The target was a polyketide cyclase/dehydrase/lipid transport protein from Kutzneria.

Target sequence: MTEDDAGRPLIHWPAGFTPERADCFCHAETTVPAPPAVVFDVLTDVAAWPSWVPGVSAITHLGGPLRTQCTFDVDMRGERFEVLVAECRPPNRVGWTAIAAEVQVYQSWLLVAARPCTRVITEVVAVGPVAAAYRESRPSWSDNITRHWLHALGMLAEKKVRTS

Starting binder sequence: GEEEEKRAHRRAMKVVLKIQIFQMRYYGFISQELKDELMAKANAILDLTDEEFDQLVAEVKGLYAEHEAWMERKAQQ

A model of the two together, with the target as the first chain:
């Protein structure tokens, strides 16, 4: 099940980390001309993120393929985030909590088959003083980052289909 | 080996504990002073003795259990 009765994406939010309670919320989606498994594999190949995810400069302490409860560190735009994978259900769902000194983020990805394409939905919530400050001074900050990530994912997944 | 597995376990526990500590502060269950103290210990998790590590885990888990009960009571009001 990928939608509720009103047609909204059915995102599995952790307790206390819902759009209604968060300091920042972003919804973004696009349609990618690639099947869900291809999109999912590109998205979850975390070791490769520095090569294509805007703003990501390093991945460390990644112990293996992405799975529920694994952890790793991401250096992004000068901030170190420590990540715990909360949900990993190939090829349709992945979600993680990321924490830095003054901000905690939950990011969810939902990949819905729309053959021959995939509808890629991502939603992000953020809490804490940094999120509150960005809401006031840079209200489009999370939207810009999220949309750039989504765009880059779509381009890379499409390229993988064309070259296979 | 065994030392790499112990370090990996502590790194994973660090993230779990920091998430819990952050949440407890964000919702107001613990003071900023207690958050800073617990975060400093969690950030140094690889350098803790086994006794210090066990004490940190027990303290944060105990507080988080109380926090969850407190949050449940608030949601029912």
């Amino acid at each position: 099940m990928t939608e509720d009765d009103a047609g909204r994406p059915l995102i599995h939010w952790p307790a206390g980390f819902t759009p209604e309670r968060a300091d920042c919320f972003c919804h973004a989606e696009t349609t990618v001309p690639a099947p869900p498994a291809v999109v999912f594999d590109v998205l979850t190949d975390v070791a490769a993120w520095p090569s294509w995810v805007p703003g990501v400069s390093a991945i460390t302490h990644l112990g293996g393929p992405l799975r529920t409860q694994c952890t790793f560190d991401v250096d992004m735009r000068g901030e170190r985030f420590e990540v715990l994978v909360a949900e990993c259900r190939p090829p349709n769902r992945v979600g993680w909590t990321a924490i830095a000194a003054e901000v905690q983020v939950y990011q969810s990805w939902l990949l819905v088959a729309a053959r021959p394409c995939t509808r890629v939905i991502t939603e992000v919530v953020a809490v804490g003083p940094v999120a509150a400050a960005y809401r006031e001074s840079r209200p489009s900050w999370s939207d810009n980052i999220t949309r750039h990530w989504l765009h880059a994912l779509g381009m890379l997944a499409e390229k993988k289909v064309r070259t296979s | 080996g065994e030392e790499e597995e112990k370090r990996a376990h502590r790194r994973a526990m660090k993230v779990v504990l920091k998430i819990q500590i952050f949440q407890m502060r964000y919702y107001g269950f613990i003071s900023q002073e207690l958050k800073d103290e617990l975060m400093a210990k969690a950030n140094a998790i690889l350098d803790l003795t086994d006794e210090e590590f066990d004490q940190l885990v027990a303290e944060v888990k105990g507080l988080y259990a109380e926090h969850e009960a407190w949050m449940e009571r608030k949601a029912q009001q």

No laboratory measurements were made, so every structure and outcome below is a computational prediction.

## Mutant 1: F22→H

The binder substitution F22→H was predicted to be advantageous relative to the starting design, which served as the first reference. In helix 1, F22 had lain against target I99, E102, V103, Q104, V127 and G128, whereas histidine touched only A101 and Q104. The binder shifted, bringing its V15 and K18 onto target I99 and its I19 onto target F17. This repositioning may have outweighed the lost packing. The mutant became the reference.

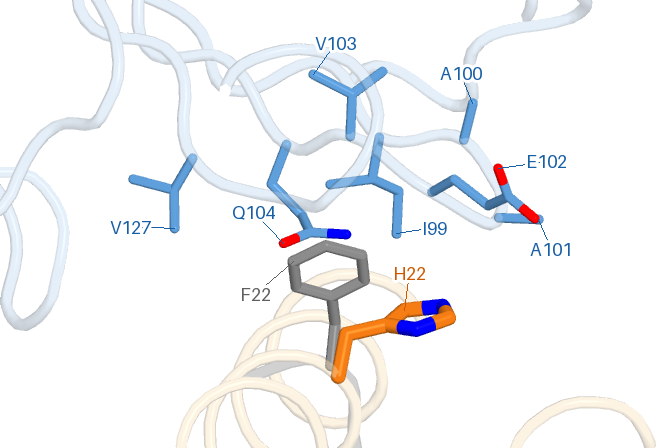
F22→H beside target I99, A101, E102 and Q104, with the old side chain in gray, the new one in orange and target residues in blue. Each close-up shows one of several predicted models, with close polar atoms joined by dashes; only those that persist from model to model count as bonds in the text.

## Mutant 2: Q23→P

Q23→P scored far below the reference and was discarded. The glutamine had rested on target G16 and hydrogen-bonded to its backbone. Proline only packed against target F17, and the binder moved. Lacking both a polar side chain and a backbone NH, proline probably disturbed helix 1 as well as removing the bond.

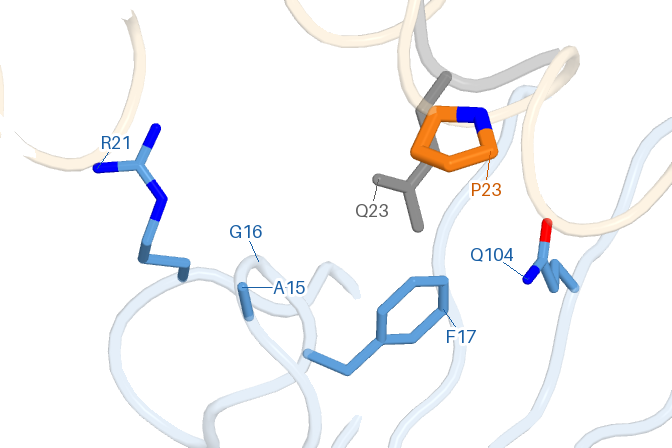
Q23→P with target A15, G16, F17 and Q104.

## Mutant 3: R11→E, I19→F, E68→K

Together, R11→E, I19→F and E68→K were predicted to be strongly damaging and were not kept. Binder E11 gained a hydrogen bond to target T71, and F19 added target Q104 to the isoleucine's contacts with F17, T97 and I99. In helix 3, however, the charge reversal at position 68 abolished a salt bridge to target R21. That loss was a plausible cause, although it was not isolated.

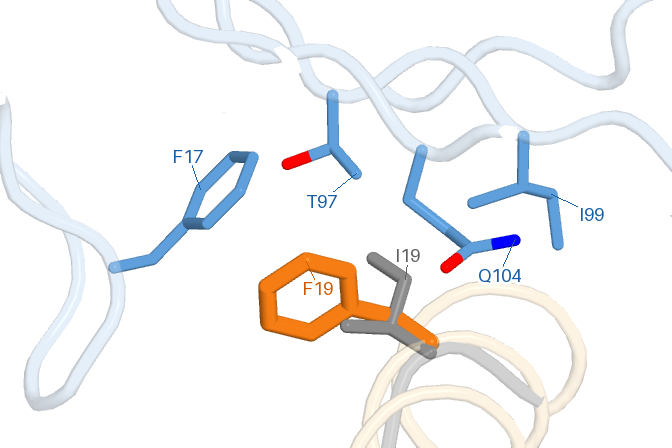
I19→F among target F17, T97, I99 and Q104.

## Mutant 4: G1→S, H22→F, E66→R

The combination of G1→S, H22→F and E66→R scored level with the reference, which was retained. Binder positions 1 and 66 made no persistent target contact before or after. The restored phenylalanine exchanged target A101 for E102, G128 and P129 while keeping Q104. Its wider footprint brought no net gain in this combination.

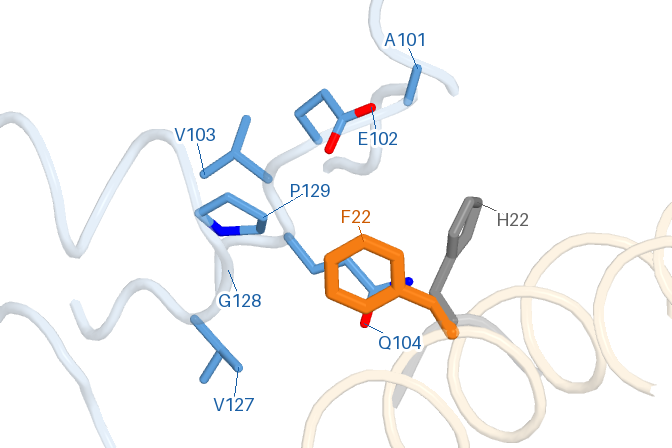
H22→F near target A101, E102, Q104, G128 and P129.

## Mutant 5: Y27→R

Y27→R was predicted to be tolerated, leaving the reference unchanged. Arginine preserved the tyrosine's hydrogen bond to the backbone of target R21 but lost its packing against R21 and V127. The aromatic ring therefore seemed dispensable when another hydrogen-bond donor took its place.

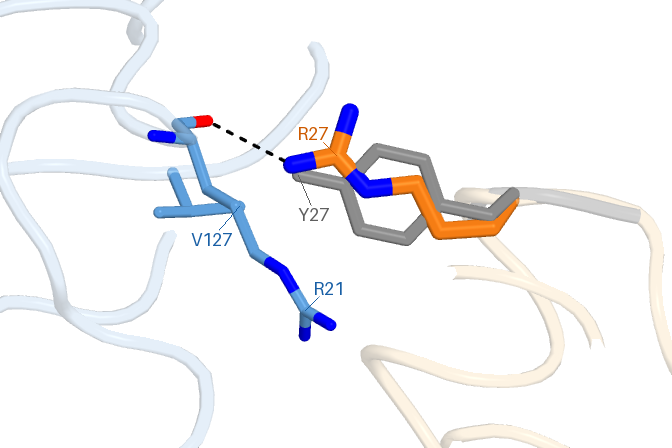
Y27→R beside target R21 and V127.

## Mutant 6: Y26→F, Y64→I, E68→Y

For Y26→F, Y64→I and E68→Y, the predicted effect was strongly negative, and the mutant was dropped. Without a hydroxyl, binder residue 26 lost its hydrogen bond to target D23, although it still covered V127, G128 and P129. Binder Y68 only grazed target A15 and G16 in place of the R21 salt bridge, and position 64 gave up marginal contacts. Either lost polar interaction could have contributed.

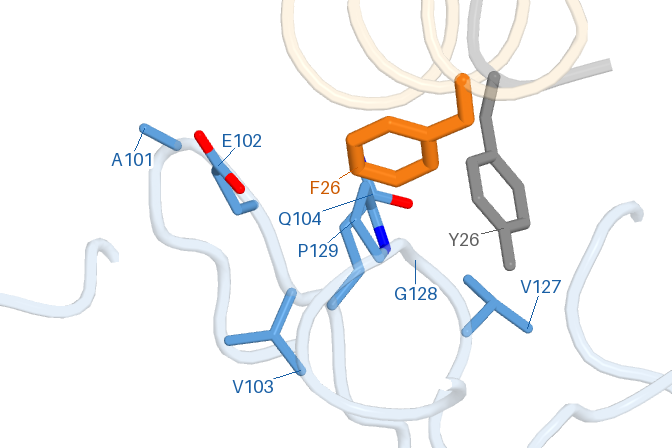
Y26→F with target E102, Q104, V127, G128 and P129.

## Mutant 7: A12→T

A12→T was predicted to be severely damaging and was not adopted. The alanine had packed against target Q69, whereas threonine met T71. Further along helix 1, binder V15, K18 and I19 all lost their packing on target I99, despite some new contacts elsewhere. A larger, β-branched side chain may have altered how the helix lay on the target's strands.

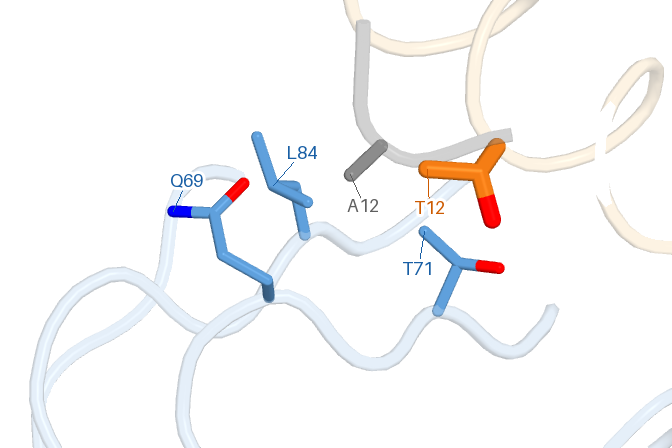
A12→T near target Q69, T71 and L84.

## Mutant 8: I19→N, H22→F, A69→V

With I19→N, H22→F and A69→V, the predicted effect was positive, and this mutant became the reference. Binder N19 kept the isoleucine's packing on target F17 and I99 while adding hydrogen bonds to T97 and Q104, including one involving backbone. F22 regained its original broad contact patch, and binder position 69 remained off the interface. An amide plausibly suited the polar T97 and Q104 better than a hydrocarbon did, but no single substitution could be credited.

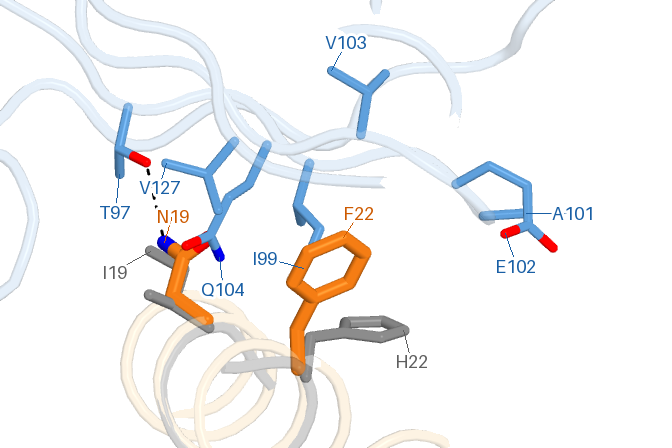
H22→F and I19→N with target T97, I99, E102, Q104 and V127.

## Mutant 9: A12→N, F22→V, E68→K

The mutant carrying A12→N, F22→V and E68→K scored far below the reference and was set aside. Binder N12 formed a hydrogen bond to the backbone of target Q69, but V22 reached only Q104 and K68 could not pair with R21. Binder Q23 also lost its hold on target G16. Enlarging residue 12 and removing the acid at 68 had each accompanied earlier declines, so either could have been responsible.

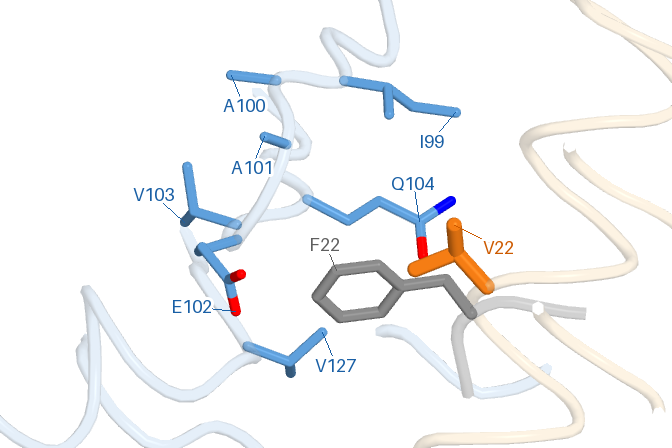
F22→V beside target I99, E102, V103, Q104 and V127.

## Mutant 10: F22→I

The predicted effect of F22→I was neutral, and phenylalanine was retained. Isoleucine packed only against target Q104, and binder N19 lost part of its hydrogen bonding. Binder V15 and K18 moved onto target I99, as they had with histidine at position 22, which may have compensated.

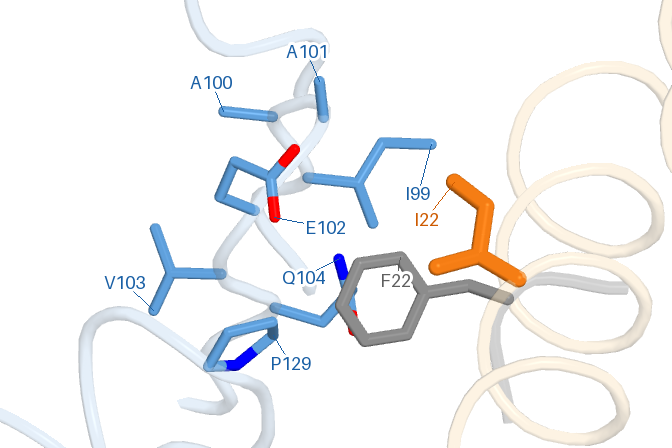
F22→I near target I99, E102, V103 and Q104.

## Mutant 11: V15→I, V16→T, Q23→S

V15→I, V16→T and Q23→S were jointly predicted to be tolerated but were not carried forward. Binder I15 extended the valine's contact with target L84 to T71, E82 and V83, while position 16 still only brushed L84. Binder S23 lost contact with target G16 but kept the hydrogen bond that glutamine now made to Q104. A short polar residue may have sufficed there, or the added packing may have masked a cost.

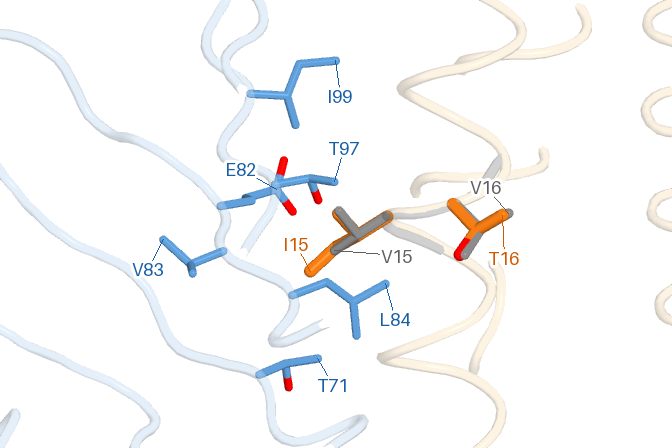
V15→I and V16→T with target T71, E82, V83 and L84.

## Mutant 12: F22→N

F22→N scored about the same as the reference and did not replace it. Asparagine traded the ring's broad packing for contact and a hydrogen bond with target Q104, while binder N19 lost its bonds to T97 and Q104. Binder V15 and K18 again settled on target I99, suggesting an alternative arrangement of similar merit.

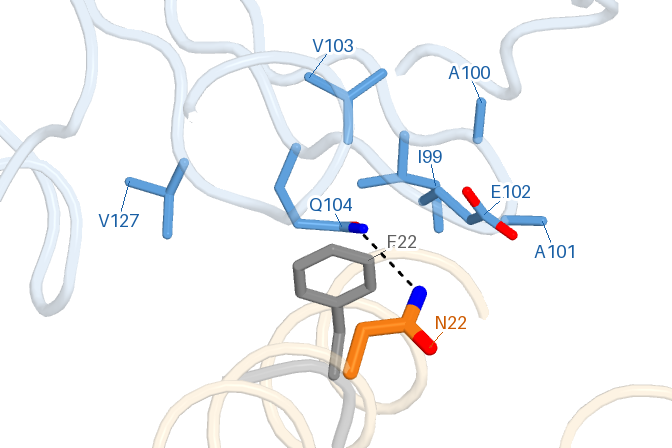
F22→N beside target I99, E102, V103 and Q104.

## Mutant 13: Q23→G

Q23→G was predicted to be damaging, so glutamine stayed. Glycine lost the hydrogen bonds to target Q104 and the G16 backbone, leaving only a faint contact with Q104. Given the result with serine, position 23 appeared to need some polar contact, although glycine's poor helix propensity could also have mattered.

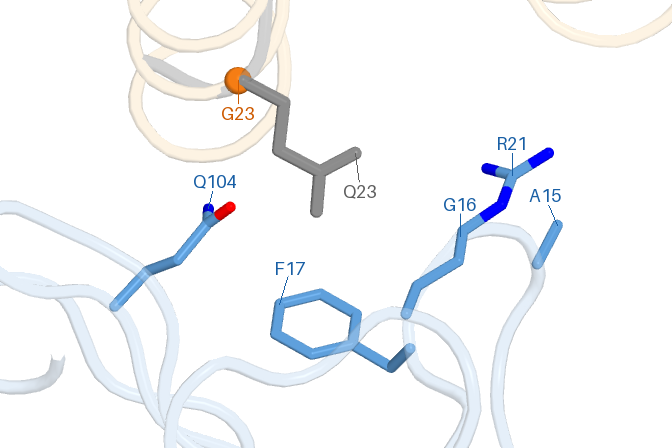
Q23→G with target G16, F17 and Q104.

## Mutant 14: V16→G

For binder V16→G, the predicted effect was negligible, and the reference stood. Valine and glycine alike made only glancing contact with target L84. Elsewhere, binder V15 gained packing on target E82 and N19 lost packing on I99. The side chain at position 16 apparently contributed little.

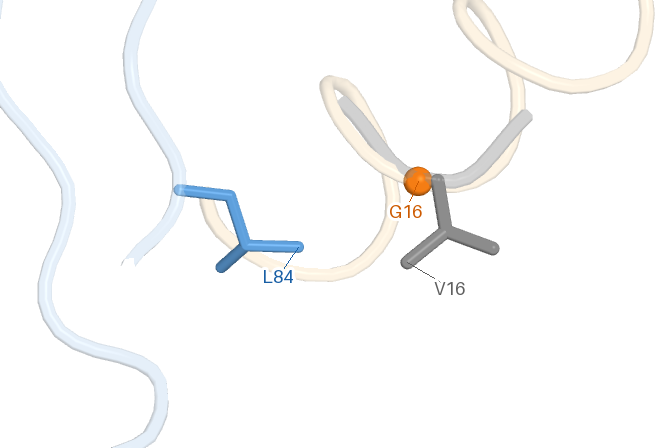
V16→G next to target L84.

## Mutant 15: N19→H, F22→S, Y64→Q

Combining N19→H, F22→S and Y64→Q gave a mutant that scored below the reference and was rejected. Binder H19 packed on target F17 and Q104 without the asparagine's hydrogen bonds, S22 touched only Q104, and Q64 made no lasting contact. Unlike in mutant 12, neither position 19 nor 22 hydrogen-bonded to Q104, which might explain the decline, though the substitutions were not separated.

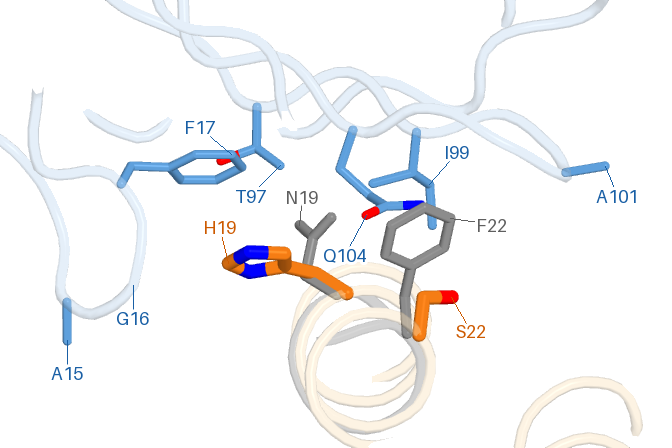
F22→S and N19→H with target F17, T97, I99 and Q104.

## What the predictions favored

Mutant 8 was the best design overall, scoring far above the start with a confidently predicted interface. Because position 22 had reverted to phenylalanine, it differed from the start only by I19→N and A69→V.

Final binder sequence: GEEEEKRAHRRAMKVVLKNQIFQMRYYGFISQELKDELMAKANAILDLTDEEFDQLVAEVKGLYAEHEVWMERKAQQ

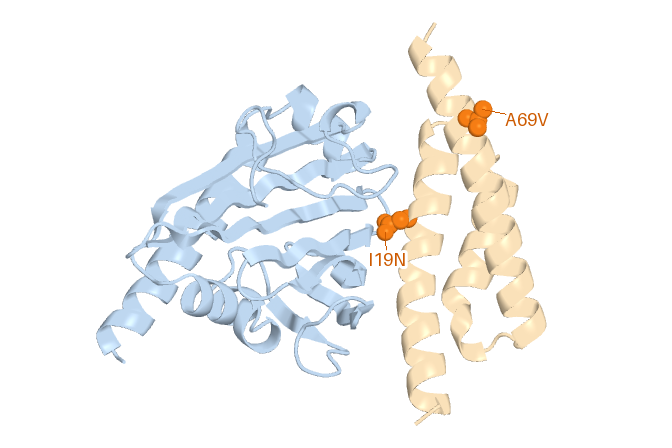
The final complex, with the target in pale blue, the binder in pale orange and side chains that differ from the start as orange spheres.

The predictions favored a binder whose helix 1 combined packing with well-placed polar groups. At its center, the best design used a small amide at position 19 for target T97 and Q104, and a hydrogen-bonding residue at 23 for Q104 and the G16 backbone. On one side, binder K14 and K18 formed salt bridges with target E82, though neither was varied, and V15 covered target L84. On the other, binder Y26 bonded to target D23, and tyrosine or arginine at 27 bonded to the R21 backbone. Helix 3 met target R21 through the acidic E68 and the nonpolar M71.

Binder position 22 was permissive, accepting phenylalanine, histidine, isoleucine or asparagine, and position 16 needed no side chain. The predictions argued against proline or glycine at 23 and against enlarging A12. They also cautioned against removing the acid at 68 or the hydroxyl at 26, although those substitutions were only examined alongside others.